# Side-chain requirements of a nanobody against a response regulatory domain

The target was a response regulatory domain-containing protein, of which the sequence used may represent a single domain. The site engaged by the nanobody (VHH) comprised strand and loop residues together with neighbouring helices.

Target sequence: MNLYILEDSVLIQNRLIRLVEEVPGMHVLGVASDMGSAYQALLGNDADALILDIQLADGNGLQLLKNIKQSKPGIKVVVLTNHVTEDNRLHAMRAGADGFLDKSTDFSLLQDYLLRWQQPDSNHQIN

Starting nanobody: EVQLVESGGGVVQPGGSLRLSCVASRITVSTRSMAWYRQTPGNQRDWLATIGRKGIISYADSVKGRFTVSRDNAKNTVYLQMNSLRPEDTALYYCRDLRDDYWGQGTLVTVSS

The two are predicted to dock like this:
Amino acid sequence: MNLYILEDSVLIQNRLIRLVEEVPGMHVLGVASDMGSAYQALLGNDADALILDIQLADGNGLQLLKNIKQSKPGIKVVVLTNHVTEDNRLHAMRAGADGFLDKSTDFSLLQDYLLRWQQPDSNHQIN
Amino acid sequence: EVQLVESGGGVVQPGGSLRLSCVASRITVSTRSMAWYRQTPGNQRDWLATIGRKGIISYADSVKGRFTVSRDNAKNTVYLQMNSLRPEDTALYYCRDLRDDYWGQGTLVTVSS
């Protein structure tokens, strides 16, 4: 799966790149630090997944999430942010996010999401 | 058989420049996202840059402003222009087809003082 990263911190970008490339079957397609660059890149590339920070220097990434889900409804999106509020979580999930994670505490959970996205949905029903 | 063949590596002094080429056979580079990676001994391959099938380019921060990716569709070739080279750029450089996950064998770049 090819993954795009939208994050304006270079230190966090570098950490995310290493984390993604460590997951078998995941590959970094690119990075962006702003919504305009990210939107153009996602339209121009075959991205399967997106890691999205909603607090960006050029605005709120939730608007980008909405636009991207309209253009690429099958893209997997996890929001990774320091601005973990119930309001942000609700807006992200309503816009079509597949997960909402705290940068400060949940980096290891991000790898769990990436691994799950490469597996079929659980289809075992308890009989 | 699909092949990606990197060339243009060599020995260069700090501040120097090199242009790497990745010539593809049995795939068409213009229909795929193509990427450059590098690897030092004992480490995983590091992503450097991607050129998307529609021509959108992304760079890792460590090379942004110094390296430039381009594509020549007529020659079925992807390039990496490397400027302002530093000793830490010493590595084996690979191109990769991100659609079907093909790798080249790599070309060695050595930046020595």
């Amino acid at each position: 799966m090819n993954l795009y990263i939208l994050e304006d911190s270079v230190l966090i970008q570098n950490r995310l790149i290493r984390l993604v490339e460590e997951v078998p079957g995941m590959h970094v397609l690119g990075v962006a630090s702003d919504m305009g660059s990210a939107y153009q890149a996602l339209l121009g590339n075959d991205a399967d997944a997106l890691i999205l920070d909603i607090q960006l220097a050029d605005g709120n990434g939730l608007q980008l999430l909405k636009n991207i889900k309209q253009s690429k409804p099958g893209i997997k999106v996890v929001v990774l942010t320091n601005h973990v509020t119930e309001d942000n979580r609700l807006h992200a999930m309503r816009a079509g996010a597949d997960g909402f994670l705290d940068k400060s505490t949940d980096f290891s959970l991000l790898q769990d999401y990436l691994l799950r996205w490469q597996q079929p949905d659980s289809n075992h029903q308890i009989n | 058989e699909v092949q990606l063949v990197e060339s243009g590596g060599g020995v260069v002094q700090p501040g120097g420049s090199l242009r790497l080429s990745c010539v593809a056979s049995r795939i068409t580079v213009s229909t795929r996202s193509m990427a450059w990676y590098r690897q030092t001994p004992g480490n995983q391959r590091d992503w450097l840059a991607t050129i998307g099938r529609k021509g959108i380019i992304s760079y890792a921060d460590s090379v942004k402003g110094r390296f430039t990716v381009s594509r020549d569709n007529a020659k079925n070739t992807v390039y990496l222009q490397m400027n302002s080279l530093r000793p830490e750029d010493t590595a084996l450089y690979y191109c990769r087809d991100l659609r079907d996950d093909y790798w080249g064998q790599g070309t060695l770049v050595t930046v020595s003082s």

All structures and binding outcomes described here were computed predictions, and none was measured.

In the starting complex, the nanobody's framework placed W47 against target I17, V28, G30 and V31, and D61 against target V10, while Y37 hydrogen-bonded to target E21. CDR2 spanned target L29 to V31 and reached A41, G44 and D46. From CDR3, R96 hydrogen-bonded to target H27. Each trial was compared with its parent, the best design up to that point, and all substitutions were in the nanobody.

## 1. K54→T/S58→L

According to the model, K54→T/S58→L probably lowered affinity greatly. In the parent's CDR2, K54 rested against target G44, while S58 lay against target G30 and hydrogen-bonded to the backbone of target V31. The variant could not be placed reliably. Leucine is bulkier than serine and lacks its hydroxyl, a plausible cause, although the two substitutions were not separated. Neither was kept.

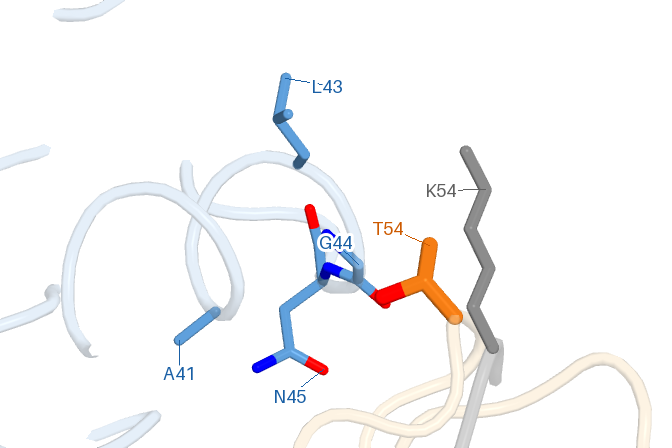
K54→T overlaid on the parent's pose, with the old side chain in gray, the new one in orange and target A41, L43, G44 and N45 in blue. These views use one predicted model apiece and draw its polar contacts as dashes; only those that persist from model to model count as bonds in the text.

## 2. R53→V/S58→V

R53→V/S58→V was predicted to render the nanobody a much less potent binder. In the parent, R53 of CDR2 formed a salt bridge with target loop residue D46. Valine can reproduce neither that charge pairing nor the hydroxyl bond of binder S58. No dependable binding mode emerged to distinguish these losses, and the parent was retained.

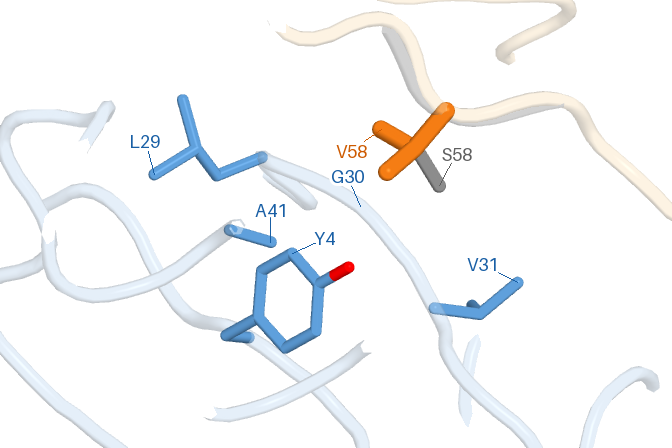
S58→V overlaid on the parent's pose, near target Y4, L29, G30, V31 and A41.

## 3. S58→R/D101→S

In brief, the prediction for S58→R/D101→S was far worse. D101 in CDR3 had only grazed target H27, whereas binder S58 sat directly against the target strand. The variant's placement was uncertain, but a long, charged arginine may have fitted poorly so close to the target backbone. The pair was discarded.

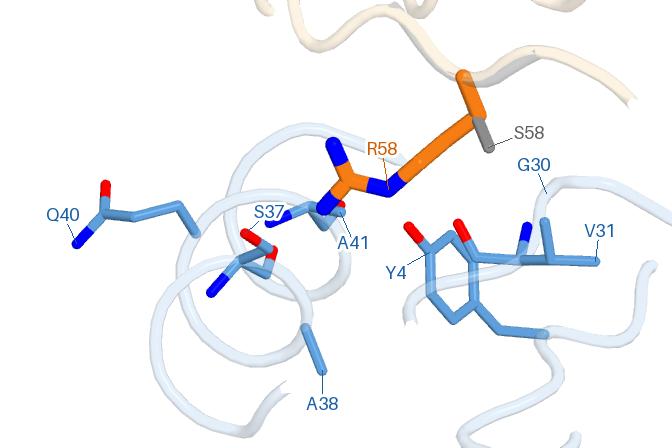
S58→R overlaid on the parent's pose, with target residues including G30, V31, Q40 and A41.

## 4. T50→F

The model indicated that T50→F probably caused a large drop in affinity. T50 in CDR2 had touched target L29 and hydrogen-bonded to its backbone. The variant yielded no trustworthy complex. Phenylalanine removed the hydroxyl and presumably crowded a space suited to a small residue, so threonine stayed.

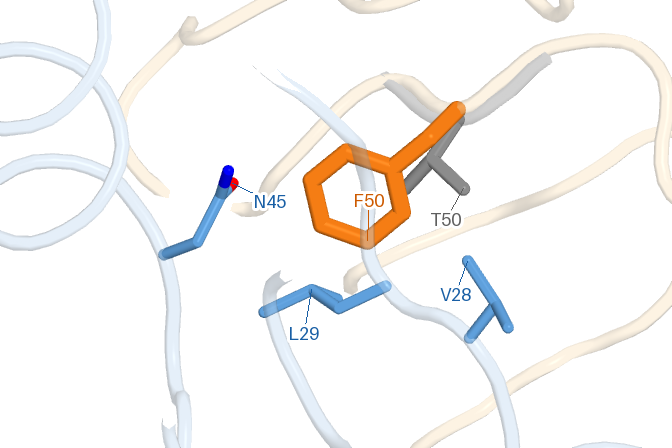
T50→F overlaid on the parent's pose, beside target V28, L29 and N45.

## 5. S58→P

S58→P left the nanobody less potent in predicted binding. Here position 58 changed alone, and the variant had no well-defined orientation on the target. Proline lacks a hydroxyl to bond with the backbone of target V31, and its ring may also have distorted the binder strand beside target G30. Serine was retained.

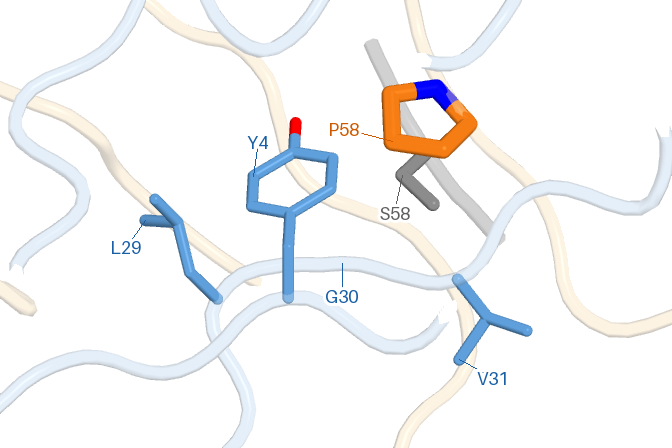
S58→P with target Y4, L29, G30 and V31.

## 6. R53→S

In a word, the computed result of R53→S was better. Arginine's packing and salt bridge with target D46 gave way to a hydrogen bond from serine to the same residue. An exposed salt bridge can contribute little once desolvation and the ordering of a long side chain are paid for, so serine may have engaged the aspartate at lower cost. This variant became the parent.

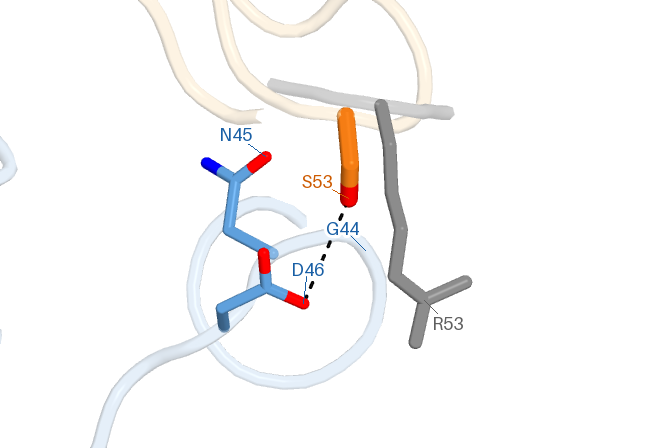
R53→S with target G44, N45 and D46.

## 7. K54→G

As modelled, K54→G probably reduced affinity. Glycine removed the side chain that had leaned on target helix residue G44, and the complex could not be predicted with confidence. Lost packing or a more flexible CDR2 may have been responsible in this background. The parent was unchanged.

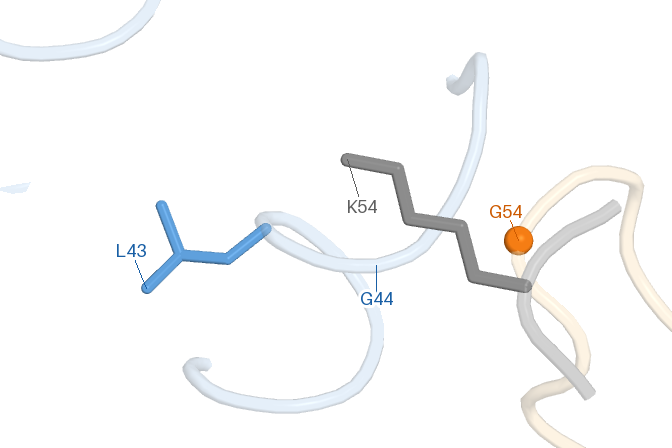
K54→G beside target L43 and G44.

## 8. K54→G/D101→S

K54→G/D101→S was expected to make the nanobody a weaker binder. In place of lysine's packing, the backbone of G54 hydrogen-bonded to the backbone of target G44 and to target N45. Binder S101, like the aspartate before it, merely brushed target H27. Glycine apparently allowed a close main-chain approach, but the new bonds did not explain the decline. The pair was not carried forward.

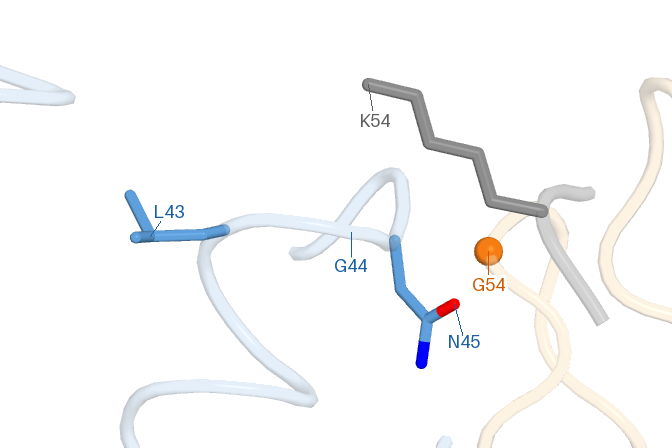
K54→G with target L43, G44 and N45.

## 9. S33→N/D100→G

The predicted effect of S33→N/D100→G was best described as neutral. S33 in CDR1 had made only marginal contact with target L29 and D46, whereas the longer asparagine settled against L29. Position 100 in CDR3 had no persistent contact in either form. Binder S53 lost its hydrogen bond to target D46, perhaps offsetting the added packing, and the parent stood.

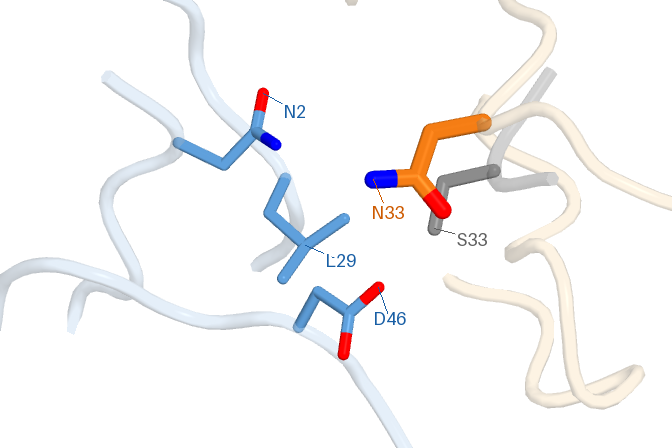
S33→N with target N2, L29 and D46.

## 10. S33→N/K54→G/I57→P

According to the model, S33→N/K54→G/I57→P probably raised affinity greatly. Binder N33 lay against target L29 and hydrogen-bonded to target N2 and the backbone of D46. Binder G54 exchanged lysine's packing for main-chain hydrogen bonds to target G44 and N45. Position 57 in CDR2 made no lasting contact as either isoleucine or proline. Further hydrogen bonds appeared between binder S53 and the backbone of target D46, the binder I56 backbone and target N45, and the binder L98 backbone and target N2.

Neither S33→N nor K54→G had helped in earlier variants. One interpretation is that proline restrained CDR2 in a shape that let glycine and asparagine bond productively. I57→P was never tested alone, however, so the gain belonged to the combination, which became the parent.

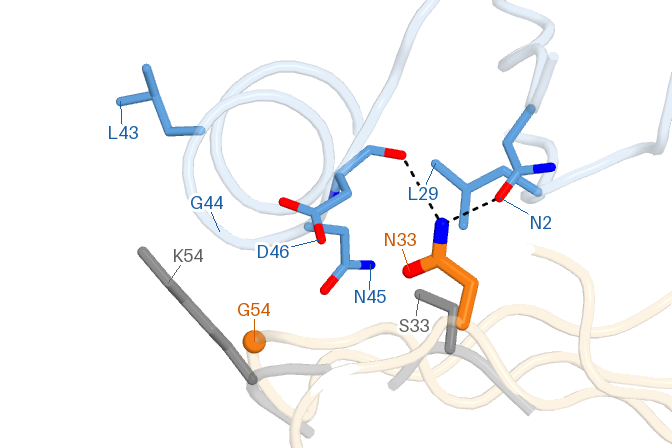
S33→N and K54→G with target N2, L29, L43, G44, N45 and D46.

## 11. T28→S/S53→K

Put simply, T28→S/S53→K was predicted to be better. Binder S53 had hydrogen-bonded to the side chain and backbone of target D46; lysine instead lay along target N45 and D46 and formed a salt bridge with the latter. Binder N33 shifted its bond from the backbone of target D46 to that of N45.

Position 28 in CDR1 had no stable contact before or after, making lysine the likelier, though unproven, contributor. Since replacing arginine had helped in trial 6, fit within the altered loop may have mattered as well as charge. Both substitutions were carried forward.

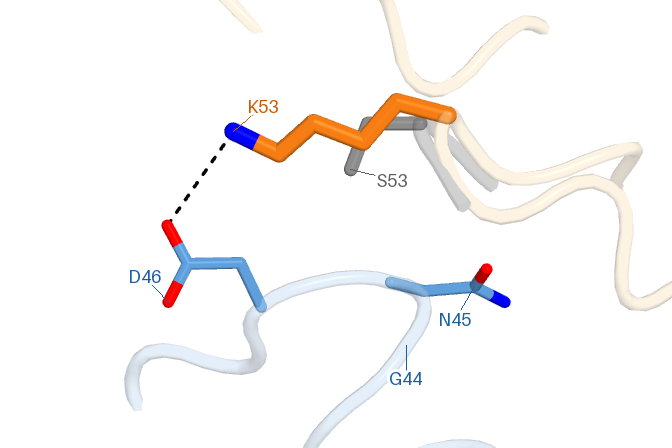
S53→K with target G44, N45 and D46.

## 12. S58→L/Y59→N

The model suggested that S58→L/Y59→N sharply lowered affinity. Leucine removed the hydroxyl that bonded to the backbone of target V31, while asparagine replaced a CDR2 tyrosine that had only skimmed that residue. No reliable complex was obtained. The result was consistent with a need for serine at position 58, although Y59→N may have contributed. Neither was adopted.

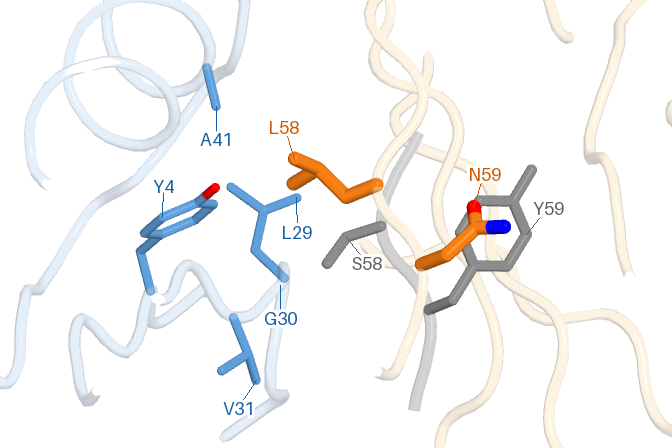
S58→L and Y59→N with target Y4, L29, G30, V31 and A41.

## 13. L98→I

L98→I rendered the nanobody far less potent in modelled binding. In the parent, L98 of CDR3 rested on target H27, and its backbone hydrogen-bonded to target N2. The variant's position on the target was unresolved. Isoleucine matches leucine in size but branches nearer the main chain, which may have disturbed both interactions. Leucine was kept.

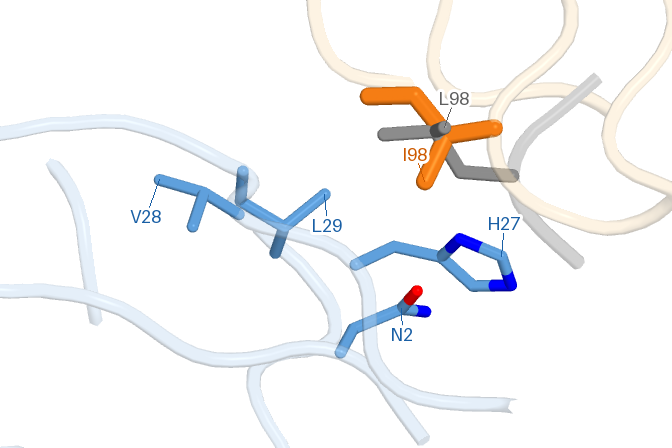
L98→I with target N2, H27, V28 and L29.

## 14. R96→Y

The computed verdict on R96→Y was, in short, far worse. In the parent, R96 formed a salt bridge with target helix residue E21, besides packing against and hydrogen-bonding to target H27. Tyrosine preserved the histidine contacts but lost the salt bridge, and binder W47 lost contact with target V31.

Binder Y37 gained a hydrogen bond to target H27, and binder L98 gained packing against target N2 and L29, yet these did not compensate. Charge pairing with target E21 therefore appeared important, and arginine was retained.

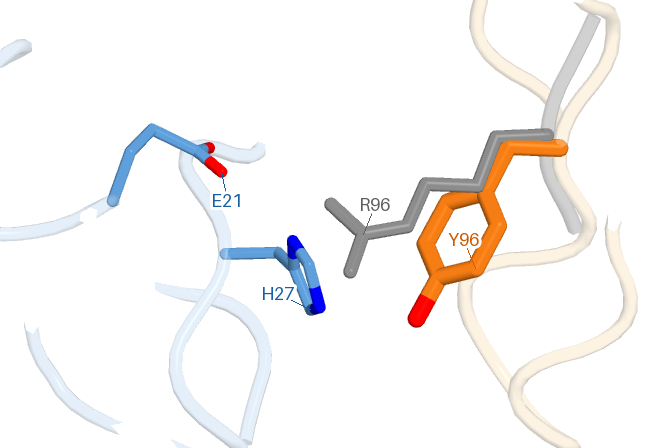
R96→Y with target E21 and H27.

## 15. N33→S/G54→R/L98→I

By the model's estimate, N33→S/G54→R/L98→I probably weakened affinity severely, and the variant lacked a credible placement. Serine may have been too short to keep asparagine's contacts with target N2, L29 and N45, and arginine may have hindered the backbone approach to target G44 and N45. Because L98→I alone had been very damaging, neither inference could be confirmed. The parent remained.

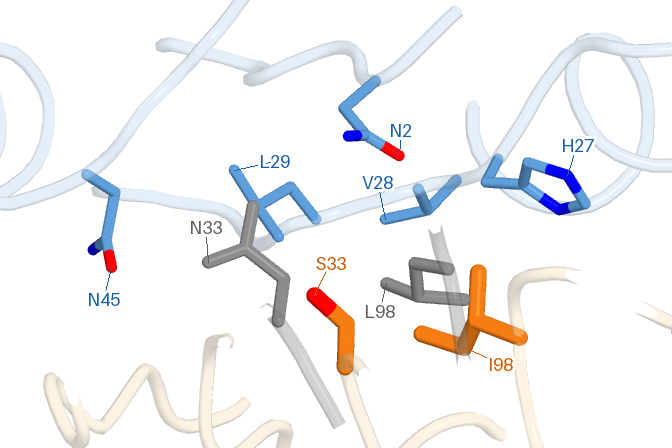
L98→I and N33→S with target N2, H27, V28, L29 and N45.

## 16. K53→R/S58→G

K53→R/S58→G was predicted to make binding much less potent. Arginine kept the salt bridge with target D46 and the contact with target N45, but no longer packed against the aspartate. Glycine gave up serine's contacts with target G30 and V31, and binder W47 also parted from V31. Losing this hold on the strand seemed the likelier cause, though it was not isolated. Both substitutions were dropped.

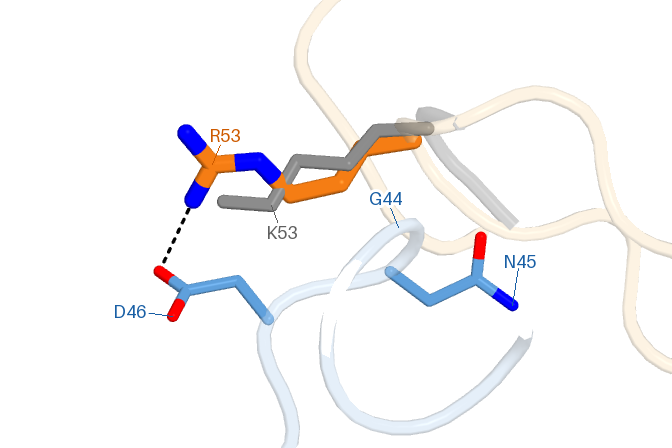
K53→R with target G44, N45 and D46.

## The resulting design

The best design overall came from trial 11. It carried T28→S/S33→N/R53→K/K54→G/I57→P relative to the starting nanobody and was predicted to bind far better, with a confidently modelled interface.

Final sequence: EVQLVESGGGVVQPGGSLRLSCVASRISVSTRNMAWYRQTPGNQRDWLATIGKGGIPSYADSVKGRFTVSRDNAKNTVYLQMNSLRPEDTALYYCRDLRDDYWGQGTLVTVSS

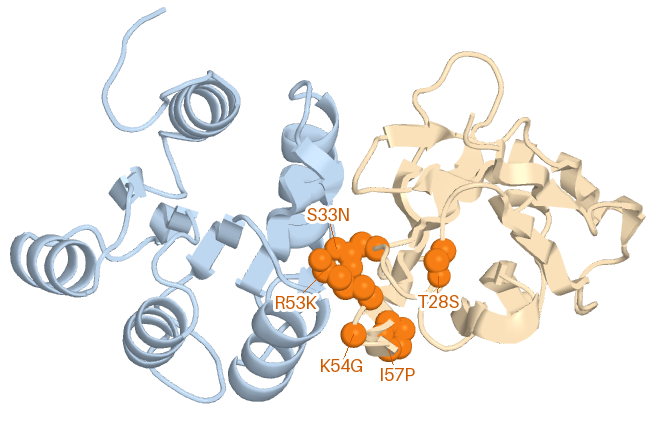
The whole final complex, with the target in pale blue, the nanobody in pale orange and side chains that differ from the start as orange spheres.

## What the target favored in a binder

Along target L29 to V31, the predictions favored small hydroxyl side chains that bond to the backbone, namely binder T50 and S58. Phenylalanine at 50 fared far worse, and every variant that replaced S58 fell behind, although only proline was tested there alone. Framework Y37, W47 and D61 also carried the interface but were never varied.

Around target E21, H27 and N2, the predictions favored a positively charged arginine at binder position 96 and leucine at 98. Tyrosine at 96 and even the conservative isoleucine at 98 were substitutions to avoid.

Near target G44 to D46, they favored a combination in the binder: an amide at 33 reaching target N2 and N45, lysine at 53 pairing with target D46, glycine at 54 bonding through its backbone, and proline at 57. Binder I56 added nonpolar packing against target Q40 and A41. Glycine at 54 was unfavorable alone, so the predictions supported introducing it together with N33 and P57.